Two neighbouring phenylalanines and a tyrosine stand in a row on the surface of this target, and the first of the three sits where the antibody's two chains meet. The target is a cyclic phosphodiesterase from flowering plants (Mesangiospermae), and the sequence may be one domain of it. The binder is an antibody Fv, a VH paired with a VL.

Target sequence: MADQEDVYSVWALPPPEVSDRIKALTATLRSEFGGPQFDPHITVVGAIRLTRESATRYLRTASESLSPYAARVAAVARGFFYQCVYLLIEPTPEVLEAGAHCSKHFGYEAPTPYMPHLSLLYGDLTEEEKEKARKRVEELDAGLVGLAFKVSSIGLFKTDTEDKSLKSWEKIEICDLK

Starting design: VH: QVQLQQSGPGLVKPSGTLSLTCAVSGALITVFQHFSWVRQSPGRGLEWIGGIKLLDTTYYSPSLKSRVTMSVDQPKNQFSLHLTSVTAADTAVYYCARADMNAEYWGQGTLVTVSS VL: DIQLTQSPSSLSVSVGDRVTITCRASQAIGLELAWYQQKPGKAPKLLLYAADLLASGVPSRFSGSGSGTDFTLTISSLQPEDFATYYCQHYHKVHFFGGGTKVEIK

Backbone model:
């Protein structure tokens, strides 16, 4: 039991008012386009297989040496494949360093160059449907592009890679940044 | 960085089964990727064999559908191709591929020769 | 089935030239069109998807356009590393490749 590994992810979390604003948007998108429900987040460490003891220890040590930082929405974008619509987060030195910092603490090698983003919609949509959804985001909340907010916490989440519904995703621990 | 490492025999007898495996390193297989197999006959163009969308379904080339099976083994972080009843026409370089958000990764290619 | 016809089948060009390759689909395919580059002995490399979106790490000299049945790949100023064979691909459920266009440096 103590040696069991599970799949975890580490998320930078928007403040509550930004999170609630985005949840309202994604609820409307799901009602119109479908897809699973999930909470707003910016991944800083992707899916990694660790013991719970190691994952919680790495989260705590990472948070102790990372200060709160600014994030800014650069664009509403379409993704390739299943990731349909997302907010591109401006890749400032602070944002990129936060990702690199967390990855180092977790021993995580990112599969691609880090592209900070906040997903809004997943689904198996055609390219035309993705563009409709992207435009719909701009209609529903014209103020998202250029929105700035402070990341003041990171969270450890158990993220089952085989669960299509995403319902098994579980918050393990949230740490405030110093 | 994501790397795809192919393995499997490079020589298959006629009427036998071609079996190839693609091991993924540098990232875990999740429900958000698309996995495919593509082949290329010597001196010829590319032919798509099939693709797996874990959140949807598997599609196969109509010309190969009766003989092809593809699968994903998430615990082992690999995916596989099986093509039955092979003939000399199935001699080709076989590639595996994984598509992520806005990037696609390919295996190194495996020449499979169908010969007695 | 969808047939993708590429033109030309080959061309000889000089470094610095603007290169244009076309792909025509036998029926309307919307925007589900990708472009690949392949060098001898290597796996194909994704250049563009959704007709005009650059894949990660692809230089901006590559661009795409088109919708429906007629699509174009453009290389604005050919570099020595760009000679290769280029393929278009339709990627909706069942996928189909074009026959390829070989770009050779003169």
């Amino acid at each position: 039991m103590a040696d069991q590994e599970d799949v975890y992810s580490v998320w930078a979390l928007p403040p509550p008012e930004v999170s609630d604003r985005i949840k309202a948007l994604t609820a409307t998108l799901r009602s119109e386009f479908g897809g699973p429900q999930f909470d707003p987040h910016i991944t800083v460490v992707g899916a990694i297989r660790l013991t719970r003891e190691s994952a919680t220890r790495y989260l705590r040590t990472a948070s102790e040496s990372l200060s709160p930082y600014a994030a800014r929405v650069a664009a509403v974008a379409r993704g390739f494949f299943y990731q349909c619509v997302y907010l591109l987060i401006e890749p400032t030195p602070e944002v990129l360093e936060a990702g690199a910092h967390c990855s180092k603490h977790f021993g995580y090698e990112a599969p691609t160059p880090y592209m900070p983003h906040l997903s809004l919609l997943y689904g198996d949509l055609t390219e035309e449907e993705k563009e409709k959804a992207r435009k719909r985001v701009e209609e529903l909340d014209a103020g998202l592009v250029g929105l700035a907010f402070k990341v003041s916490s990171i969270g450890l989440f158990k993220t089952d890679t085989e669960d299509k519904s995403l319902k098994s995703w579980e918050k393990i621990e949230i740490c405030d940044l110093k | 960085q994501v790397q795809l490492q192919q393995s499997g025999p490079g020589l298959v007898k006629p009427s036998g089964t071609l079996s190839l495996t693609c091991a993924v390193s540098g990232a875990l297989i999740t429900v958000f990727q698309h996995f495919s197999w593509v082949r290329q006959s010597p001196g010829r163009g590319l032919e798509w064999i099939g693709g797996i969308k874990l959140l949807d379904t598997t599609y196969y080339s109509p010309s190969l559908k009766s003989r092809v099976t593809m699968s994903v083994d998430q615990p082992k972080n690999q995916f596989s191709l099986h093509l039955t009843s092979v003939t000399a026409a199935d001699t080709a370089v076989y590639y595996c591929a994984r598509a992520d958000m806005n990037a696609e990764y390919w295996g190194q290619g495996t020449l499979v020769t169908v010969s007695s | 089935d969808i047939q993708l016809t590429q033109s030309p089948s080959s061309l000889s060009v000089s470094v610095g030239d603007r290169v244009t390759i076309t792909c025509r689909a036998s029926q309307a395919i919307g925007l589900e069109l990708a472009w690949y580059q392949q060098k001898p002995g290597k796996a194909p490399k994704l250049l563009l998807y959704a007709a005009d979106l650059l894949a990660s790490g692809v230089p901006s000299r590559f661009s795409g356009s088109g919708s429906g049945t007629d699509f174009t790949l453009t290389i604005s100023s050919l570099q020595p590393e760009d000679f290769a064979t280029y393929y278009c691909q339709h990627y909706h459920k069942v996928h189909f490749f074009g026959g390829g266009t070989k770009v050779e440096i003169k």

Residues are numbered straight along each chain as shown, not by an antibody scheme. The structures and the binding effects described here are all computed estimates, and only experiments could confirm them.

The landmark is target Phe80, followed by Phe81 and Tyr82. In the starting model, VH Ala99 and VL Leu46 and Tyr49 rest against Phe80, while the backbone of VH Met101 hydrogen-bonds to the backbone of Phe80. To the VL side lies an acidic stretch, target Glu127, Glu128 and Glu131, with Asp124 close by. To the VH side, the first CDR loop covers a greasy patch at target Val7, Ala47 and Ile48 and reaches Pro111 and Thr161. Each round below mutates the working design, which is the best version so far.

Q: What happens when VH D56G, in CDR-H2, is combined with VL L53I, in CDR-L2?

A: The pair is predicted to leave binding about where it was, so the working design stays as it is. VH Asp56 sits near target Asp124, negative beside negative, and Gly56 only grazes that residue. VL residue 53 skims target Arg78 with either side chain. Removing the like charge may matter little because VH Lys53 already offers Asp124 a positive partner.

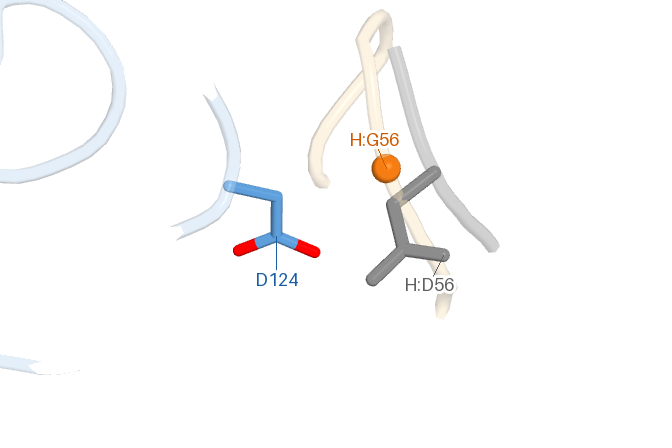
VH D56G beside target Asp124, with the old side chain in gray, the new one in orange and the target in blue. Only one of the repeated predictions is pictured each time, with dashes for its possible hydrogen bonds; a bond that most other predictions lack is treated as absent in the text.

Q: The same VL L53I now comes with VL E32N, in CDR-L1. How does this pair do?

A: It is predicted to boost binding, and both mutations enter the working design. VL Glu32 touches target Thr126 and Glu127 and hydrogen-bonds through its side chain to the backbone of Glu127, but its negative charge sits close to that of Glu127. Asn32 keeps the touch and the hydrogen bond without the charge. Relief from that repulsion is a likely reason, since residue 53 still only skims Arg78, though this round does not separate the two mutations.

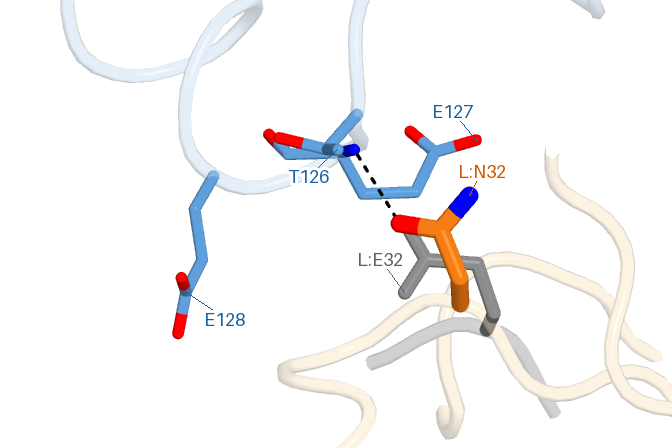
VL E32N with target Thr126, Glu127 and Glu128.

Q: Can VH take T30N in CDR-H1 together with M101L in CDR-H3?

A: Binding is predicted to hold roughly level, and neither mutation is kept. VH Met101 nestles among target Gln83, Tyr86, Met115 and His117, and Leu101 covers the same four. Asn30 settles against target Thr161, which Thr30 only brushes, while VH Val2 and Ala27 lose their contact with Pro111. Methionine and leucine are both greasy and similar in size, which probably explains why so little changes at 101.

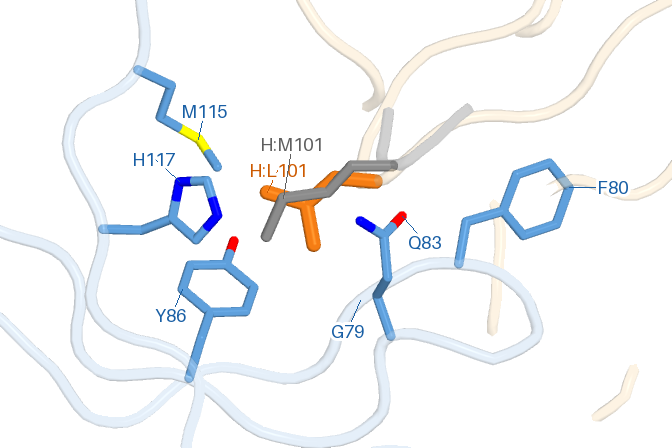
VH M101L among target Gly79, Phe80, Gln83, Tyr86, Met115 and His117.

Q: VL G30K puts a long, positive side chain in CDR-L1. What does it do?

A: It makes no clear difference to predicted binding, and Gly30 stays. Glycine just grazes target Glu128, whereas Lys30 lies against it. Opposite charges should attract here, but the model shows no salt bridge, and VL Leu31 loses its contact with Glu127. The gain and the loss may simply offset each other.

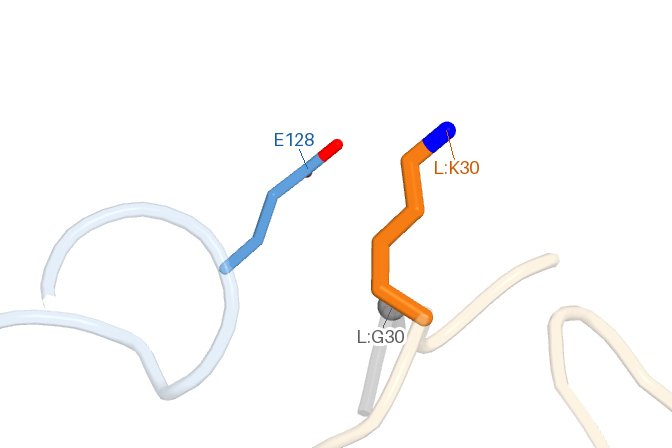
VL G30K beside target Glu128.

Q: VH D56G returns, this time with VL L31M in CDR-L1. Does the pairing matter?

A: Again the prediction barely moves, and the working design is unchanged. VH Asp56 now has a backbone hydrogen bond to target Lys164 as well as its awkward closeness to Asp124, and Gly56 has neither. VL Leu31 touches Glu127 and Glu128, and Met31 extends to Glu131 too. That extra reach probably earns little, because a greasy side chain gains little from charged neighbours.

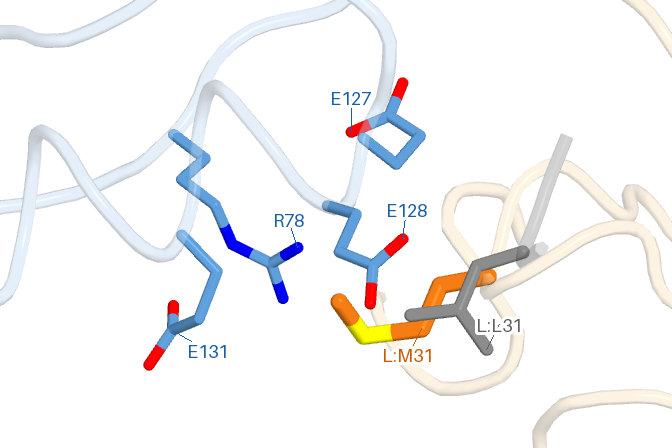
VL L31M with target Arg78, Glu127, Glu128 and Glu131.

Q: What if VL residue 30 changes by the smallest step, G30A?

A: This mutation is predicted to diminish binding, so glycine remains. Ala30 rests against target Glu128, which Gly30 only grazes. Elsewhere VH Leu28 loses Arg49 and VH Leu55 loses Leu166, yet VH Ala99 gains Phe80 and VH Tyr105 gains Thr112. The contacts do not explain the drop, and simple crowding is a poor answer, since the much larger lysine is predicted to be tolerated here.

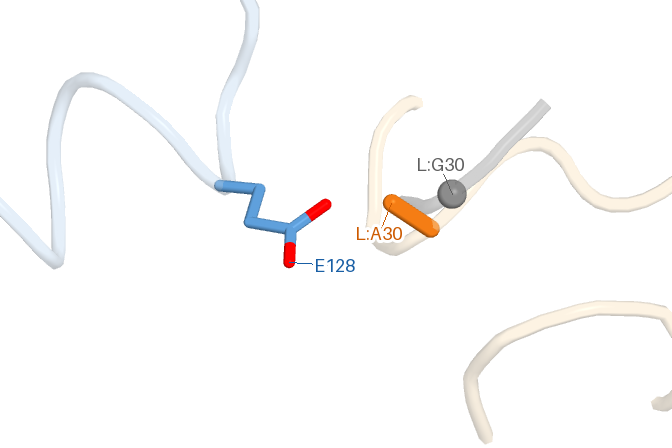
VL G30A beside target Glu128.

Q: VH L54I, in CDR-H2, reshapes a side chain without changing its chemistry. Is that noticed?

A: Hardly: predicted binding stays about the same, and Leu54 is retained. Leu54 brushes target Lys164, while Ile54 sits more firmly against it, and VH Gln74 picks up a contact with Glu162. Both side chains are greasy and equal in size, so a small effect beside a charged lysine is unsurprising.

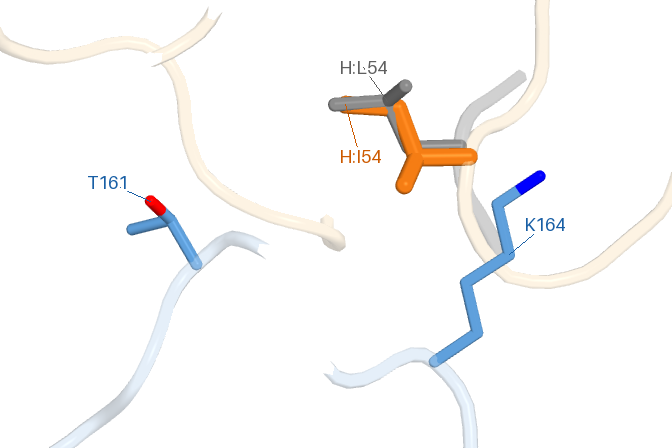
VH L54I near target Thr161 and Lys164.

Q: Two neighbours in CDR-H3 change together, VH A103S and E104M. What follows?

A: The pair is predicted to boost binding, and both mutations join the working design. Their own contacts are faint before and after: residue 103 skims target Phe80 and Thr112, and residue 104 skims Phe80, with Glu104 also near Phe81. Backbone hydrogen bonds appear further off, from VH Val2 to Pro111 and from VH Val31 to Thr161. Taking a negative charge away from two phenylalanines may help, but nothing here separates the serine from the methionine.

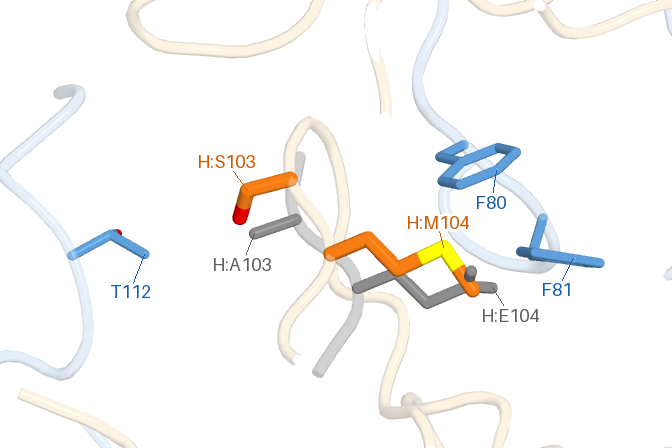
VH A103S and E104M near target Phe80, Phe81 and Thr112.

Q: VL Y91W, in CDR-L3, swaps one aromatic side chain for a larger one. How does it fare?

A: It is predicted to diminish binding by a large margin, and Tyr91 stays. Tyrosine lies against target Phe80, Phe81 and Glu127 and also hydrogen-bonds to Glu127. Trp91 keeps both phenylalanines but loses Glu127 entirely. The missing polar contact with that acid is the likeliest cost, and the added aromatic surface does not appear to make up for it.

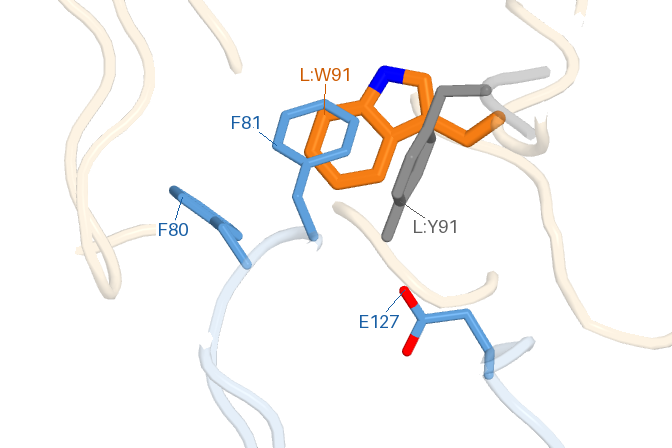
VL Y91W with target Phe80, Phe81 and Glu127.

Q: VH D100E, in CDR-H3, keeps the charge and lengthens the side chain. Is that useful?

A: Yes, binding is predicted to improve, and Glu100 becomes part of the working design. Asp100 only skims target Phe80 and Gln83, while Glu100 lies against Thr112. As the only mutation in the round, it gets the credit for the predicted gain. The longer reach to a polar threonine is a reasonable explanation.

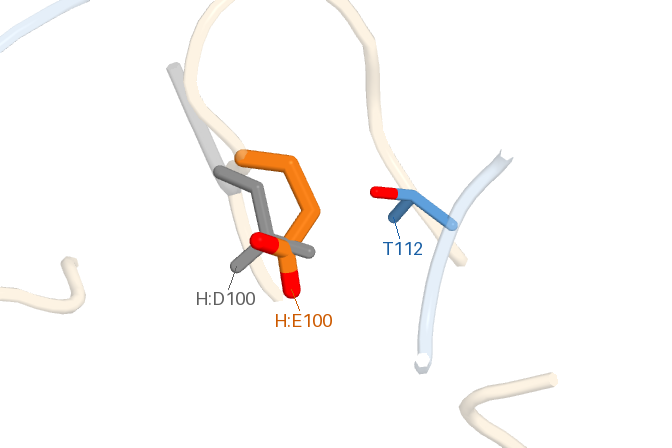
VH D100E beside target Thr112.

Q: What does VL H95D do at the far end of CDR-L3?

A: Very little, by prediction, and His95 is kept. The histidine rests on target Phe81, and Asp95 touches nothing on the target for long. Losing a contact without a visible penalty suggests that this histidine contributes only modestly, perhaps because VH His34 also covers Phe81.

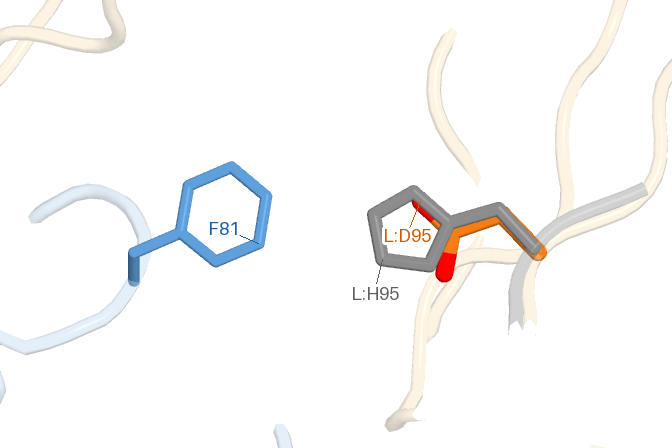
VL H95D near target Phe81.

Q: Next, VH K53Y in CDR-H2 is paired with VL I53A in CDR-L2. Where does that leave the design?

A: Close to where it was: no real change in binding is predicted, and neither mutation is adopted. VH Lys53 forms a salt bridge with target Asp124. Tyr53 gives that up, but lies against Phe81, Tyr82 and Asp124 and hydrogen-bonds through its side chain to the backbone of Gly123. VL Ile53 touches Arg78, and Ala53 does not. Tyrosine may be exchanging charge attraction for aromatic and polar contact at similar value, though the pairing blurs the picture.

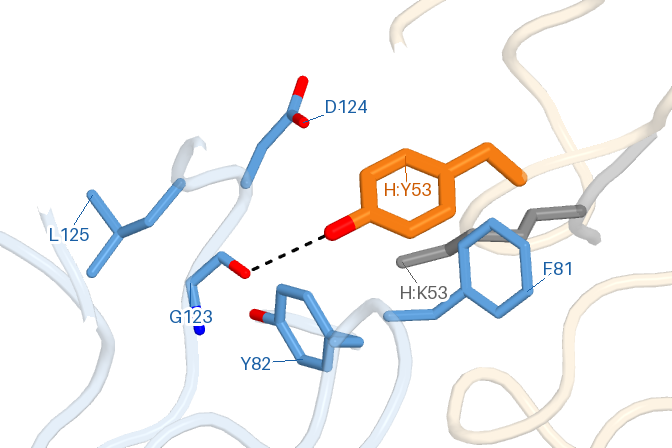
VH K53Y with target Phe81, Tyr82, Gly123, Asp124 and Leu125.

Q: VH L28V trims a greasy side chain in CDR-H1 while VH S103E adds an acid in CDR-H3. What is the result?

A: Together they are predicted to diminish binding severely, and both are dropped. Val28 still covers target Val7 and Ala47, as Leu28 does. Glu103 leans on Thr112, where Ser103 only skims it, and the backbone hydrogen bonds from VH Val2 to Pro111 and VH Val31 to Thr161 disappear. One possible cause is charge: VH Glu100 already sits against Thr112, so a second acid there could be repelled. The round cannot prove which mutation does the harm.

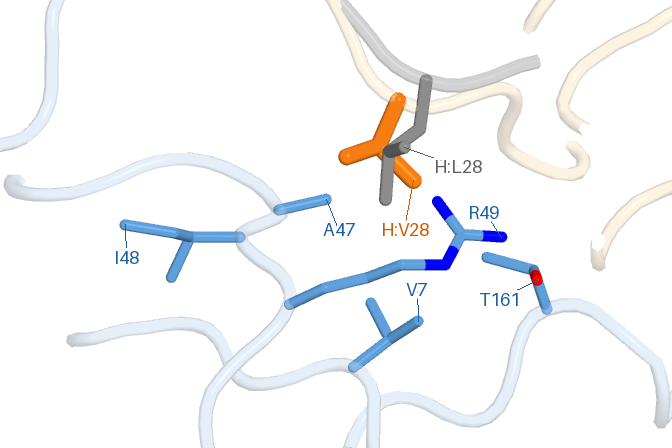
VH L28V with target Val7, Ala47, Ile48, Arg49 and Thr161.

Q: VH L28G removes that side chain altogether, alongside VH H34R, also in CDR-H1. Does the arginine compensate?

A: Apparently not: the pair is predicted to diminish binding far below the working design, which stays put. Gly28 gains a backbone hydrogen bond with target Ala47 but no longer covers Val7. Arg34 forms a salt bridge with Asp124 but abandons the contact His34 makes with Phe81. Losing greasy cover over Val7 and Ala47 is a likely part of the cost, but the two mutations are not separated.

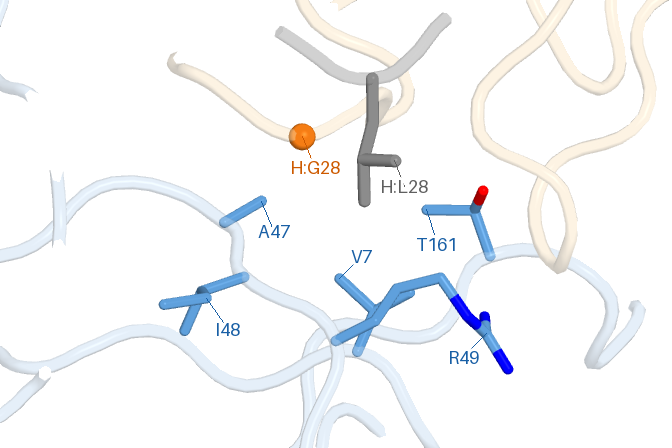
VH L28G with target Val7, Ala47, Ile48, Arg49 and Thr161.

Q: Still in CDR-H1, how do VH G26L and T30P behave as a pair?

A: They are predicted to diminish binding, and the working design keeps Gly26 and Thr30. Leu26 lies against target Pro111, but VH Ala27 loses its own contact there. Pro30 merely brushes Thr161, where Thr30 sits snugly, and VH Phe32 lets go of Trp169. The new leucine seems to replace a contact more than add one, which may be why its bulk brings no benefit.

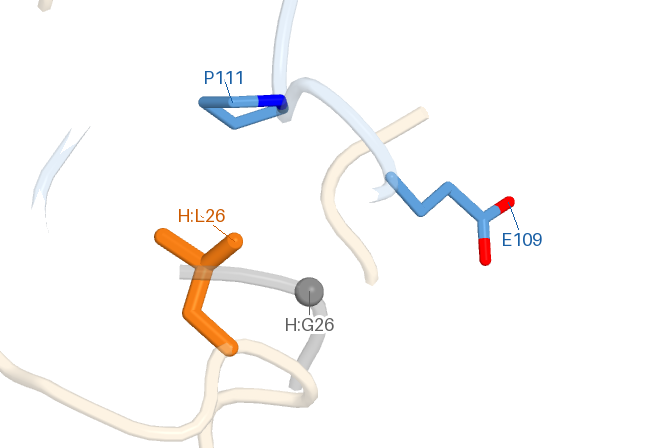
VH G26L near target Glu109 and Pro111.

Q: What becomes of VL H92T, in CDR-L3?

A: Predicted binding is about even, and His92 remains. The histidine touches target Thr126, and the smaller Thr92 does not. VL Tyr91 loses Phe81, while VH Leu54 gains Tyr82 and Lys164. The histidine's contact probably carries little weight, given how little its loss changes.

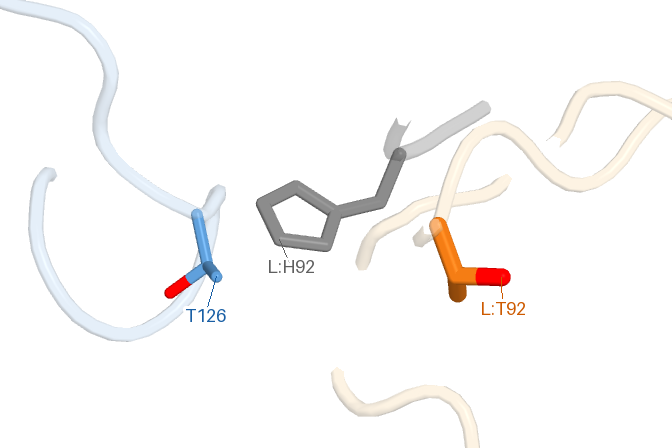
VL H92T near target Thr126.

Q: VL residue 91 is changed again, now as Y91E, with VH S103N in CDR-H3. What does the pair do?

A: It is predicted to diminish binding, and neither mutation is kept. Glu91 touches only target Phe80, giving up Phe81 and both the contact and the hydrogen bond with Glu127. Asn103 just skims Phe80. An acid facing target Glu127 should be repelled, which fits the lost contact, although Asn103 may share the blame.

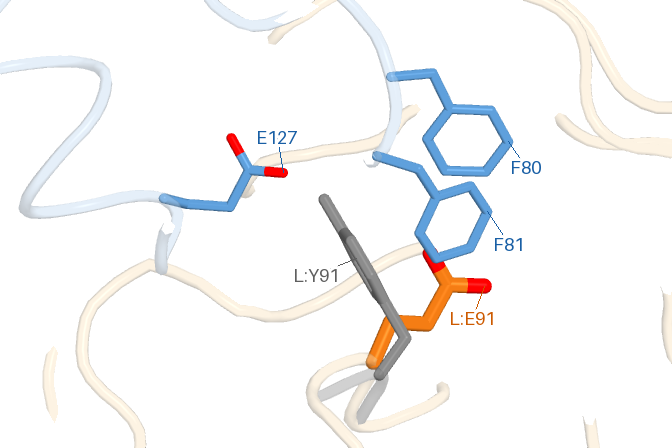
VL Y91E with target Phe80, Phe81 and Glu127.

The overall best is therefore the working design carrying VL E32N and L53I and VH A103S, E104M and D100E. Its modelled interface is confident, and it is predicted to bind far better than the starting design.

Final design: VH: QVQLQQSGPGLVKPSGTLSLTCAVSGALITVFQHFSWVRQSPGRGLEWIGGIKLLDTTYYSPSLKSRVTMSVDQPKNQFSLHLTSVTAADTAVYYCARAEMNSMYWGQGTLVTVSS VL: DIQLTQSPSSLSVSVGDRVTITCRASQAIGLNLAWYQQKPGKAPKLLLYAADILASGVPSRFSGSGSGTDFTLTISSLQPEDFATYYCQHYHKVHFFGGGTKVEIK

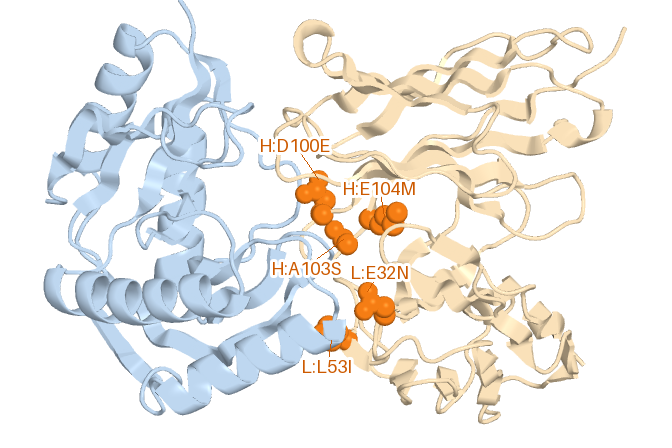
The whole final complex, with the target in pale blue, the binder in pale orange and the side chains that differ from the start as orange spheres.

What does this target want from a binder? Around Phe80 and Glu127, the predictions favor a tyrosine at VL 91, which offers an aromatic face to the phenylalanines and a hydrogen bond to the acid. Tryptophan loses that bond and is predicted to cost a great deal, and glutamate also looks poor, though it is tested only alongside another mutation. Facing the same acidic stretch, VL 32 appears to want a polar side chain without negative charge, with asparagine the favored example, even though it arrives together with L53I.

In CDR-H3, the clearest lesson is at VH 100, where glutamate is favored over the shorter aspartate and reaches Thr112. VH 103 seems to suit a small serine, since both glutamate and asparagine appear in losing pairs, and VH 104 seems to suit an uncharged methionine. These remain tentative because no round isolates them. VH 101 wants a greasy side chain, and methionine and leucine look interchangeable there.

In CDR-H1, the predictions favor leucine at VH 28 over Val7 and Ala47. Both replacements fall in heavily losing pairs, so trimming it is a risk. VH Gly26 and Thr30 are also best left alone as a pair, although asparagine at 30 seems tolerable.

Elsewhere there is more freedom. VH 54 accepts isoleucine, and VL 92 and 95 can lose their histidine contacts with little predicted effect. VH 53 may serve as lysine or tyrosine against Asp124, and VH 56 as aspartate or glycine, with the caution that these are tested only in pairs. VL 30 is less simple: lysine is tolerated and alanine is not, for reasons the contacts do not reveal. Above all, the predictions advise against placing new acids near Glu127 or Thr112, and against giving up Tyr91's hydrogen bond for extra bulk.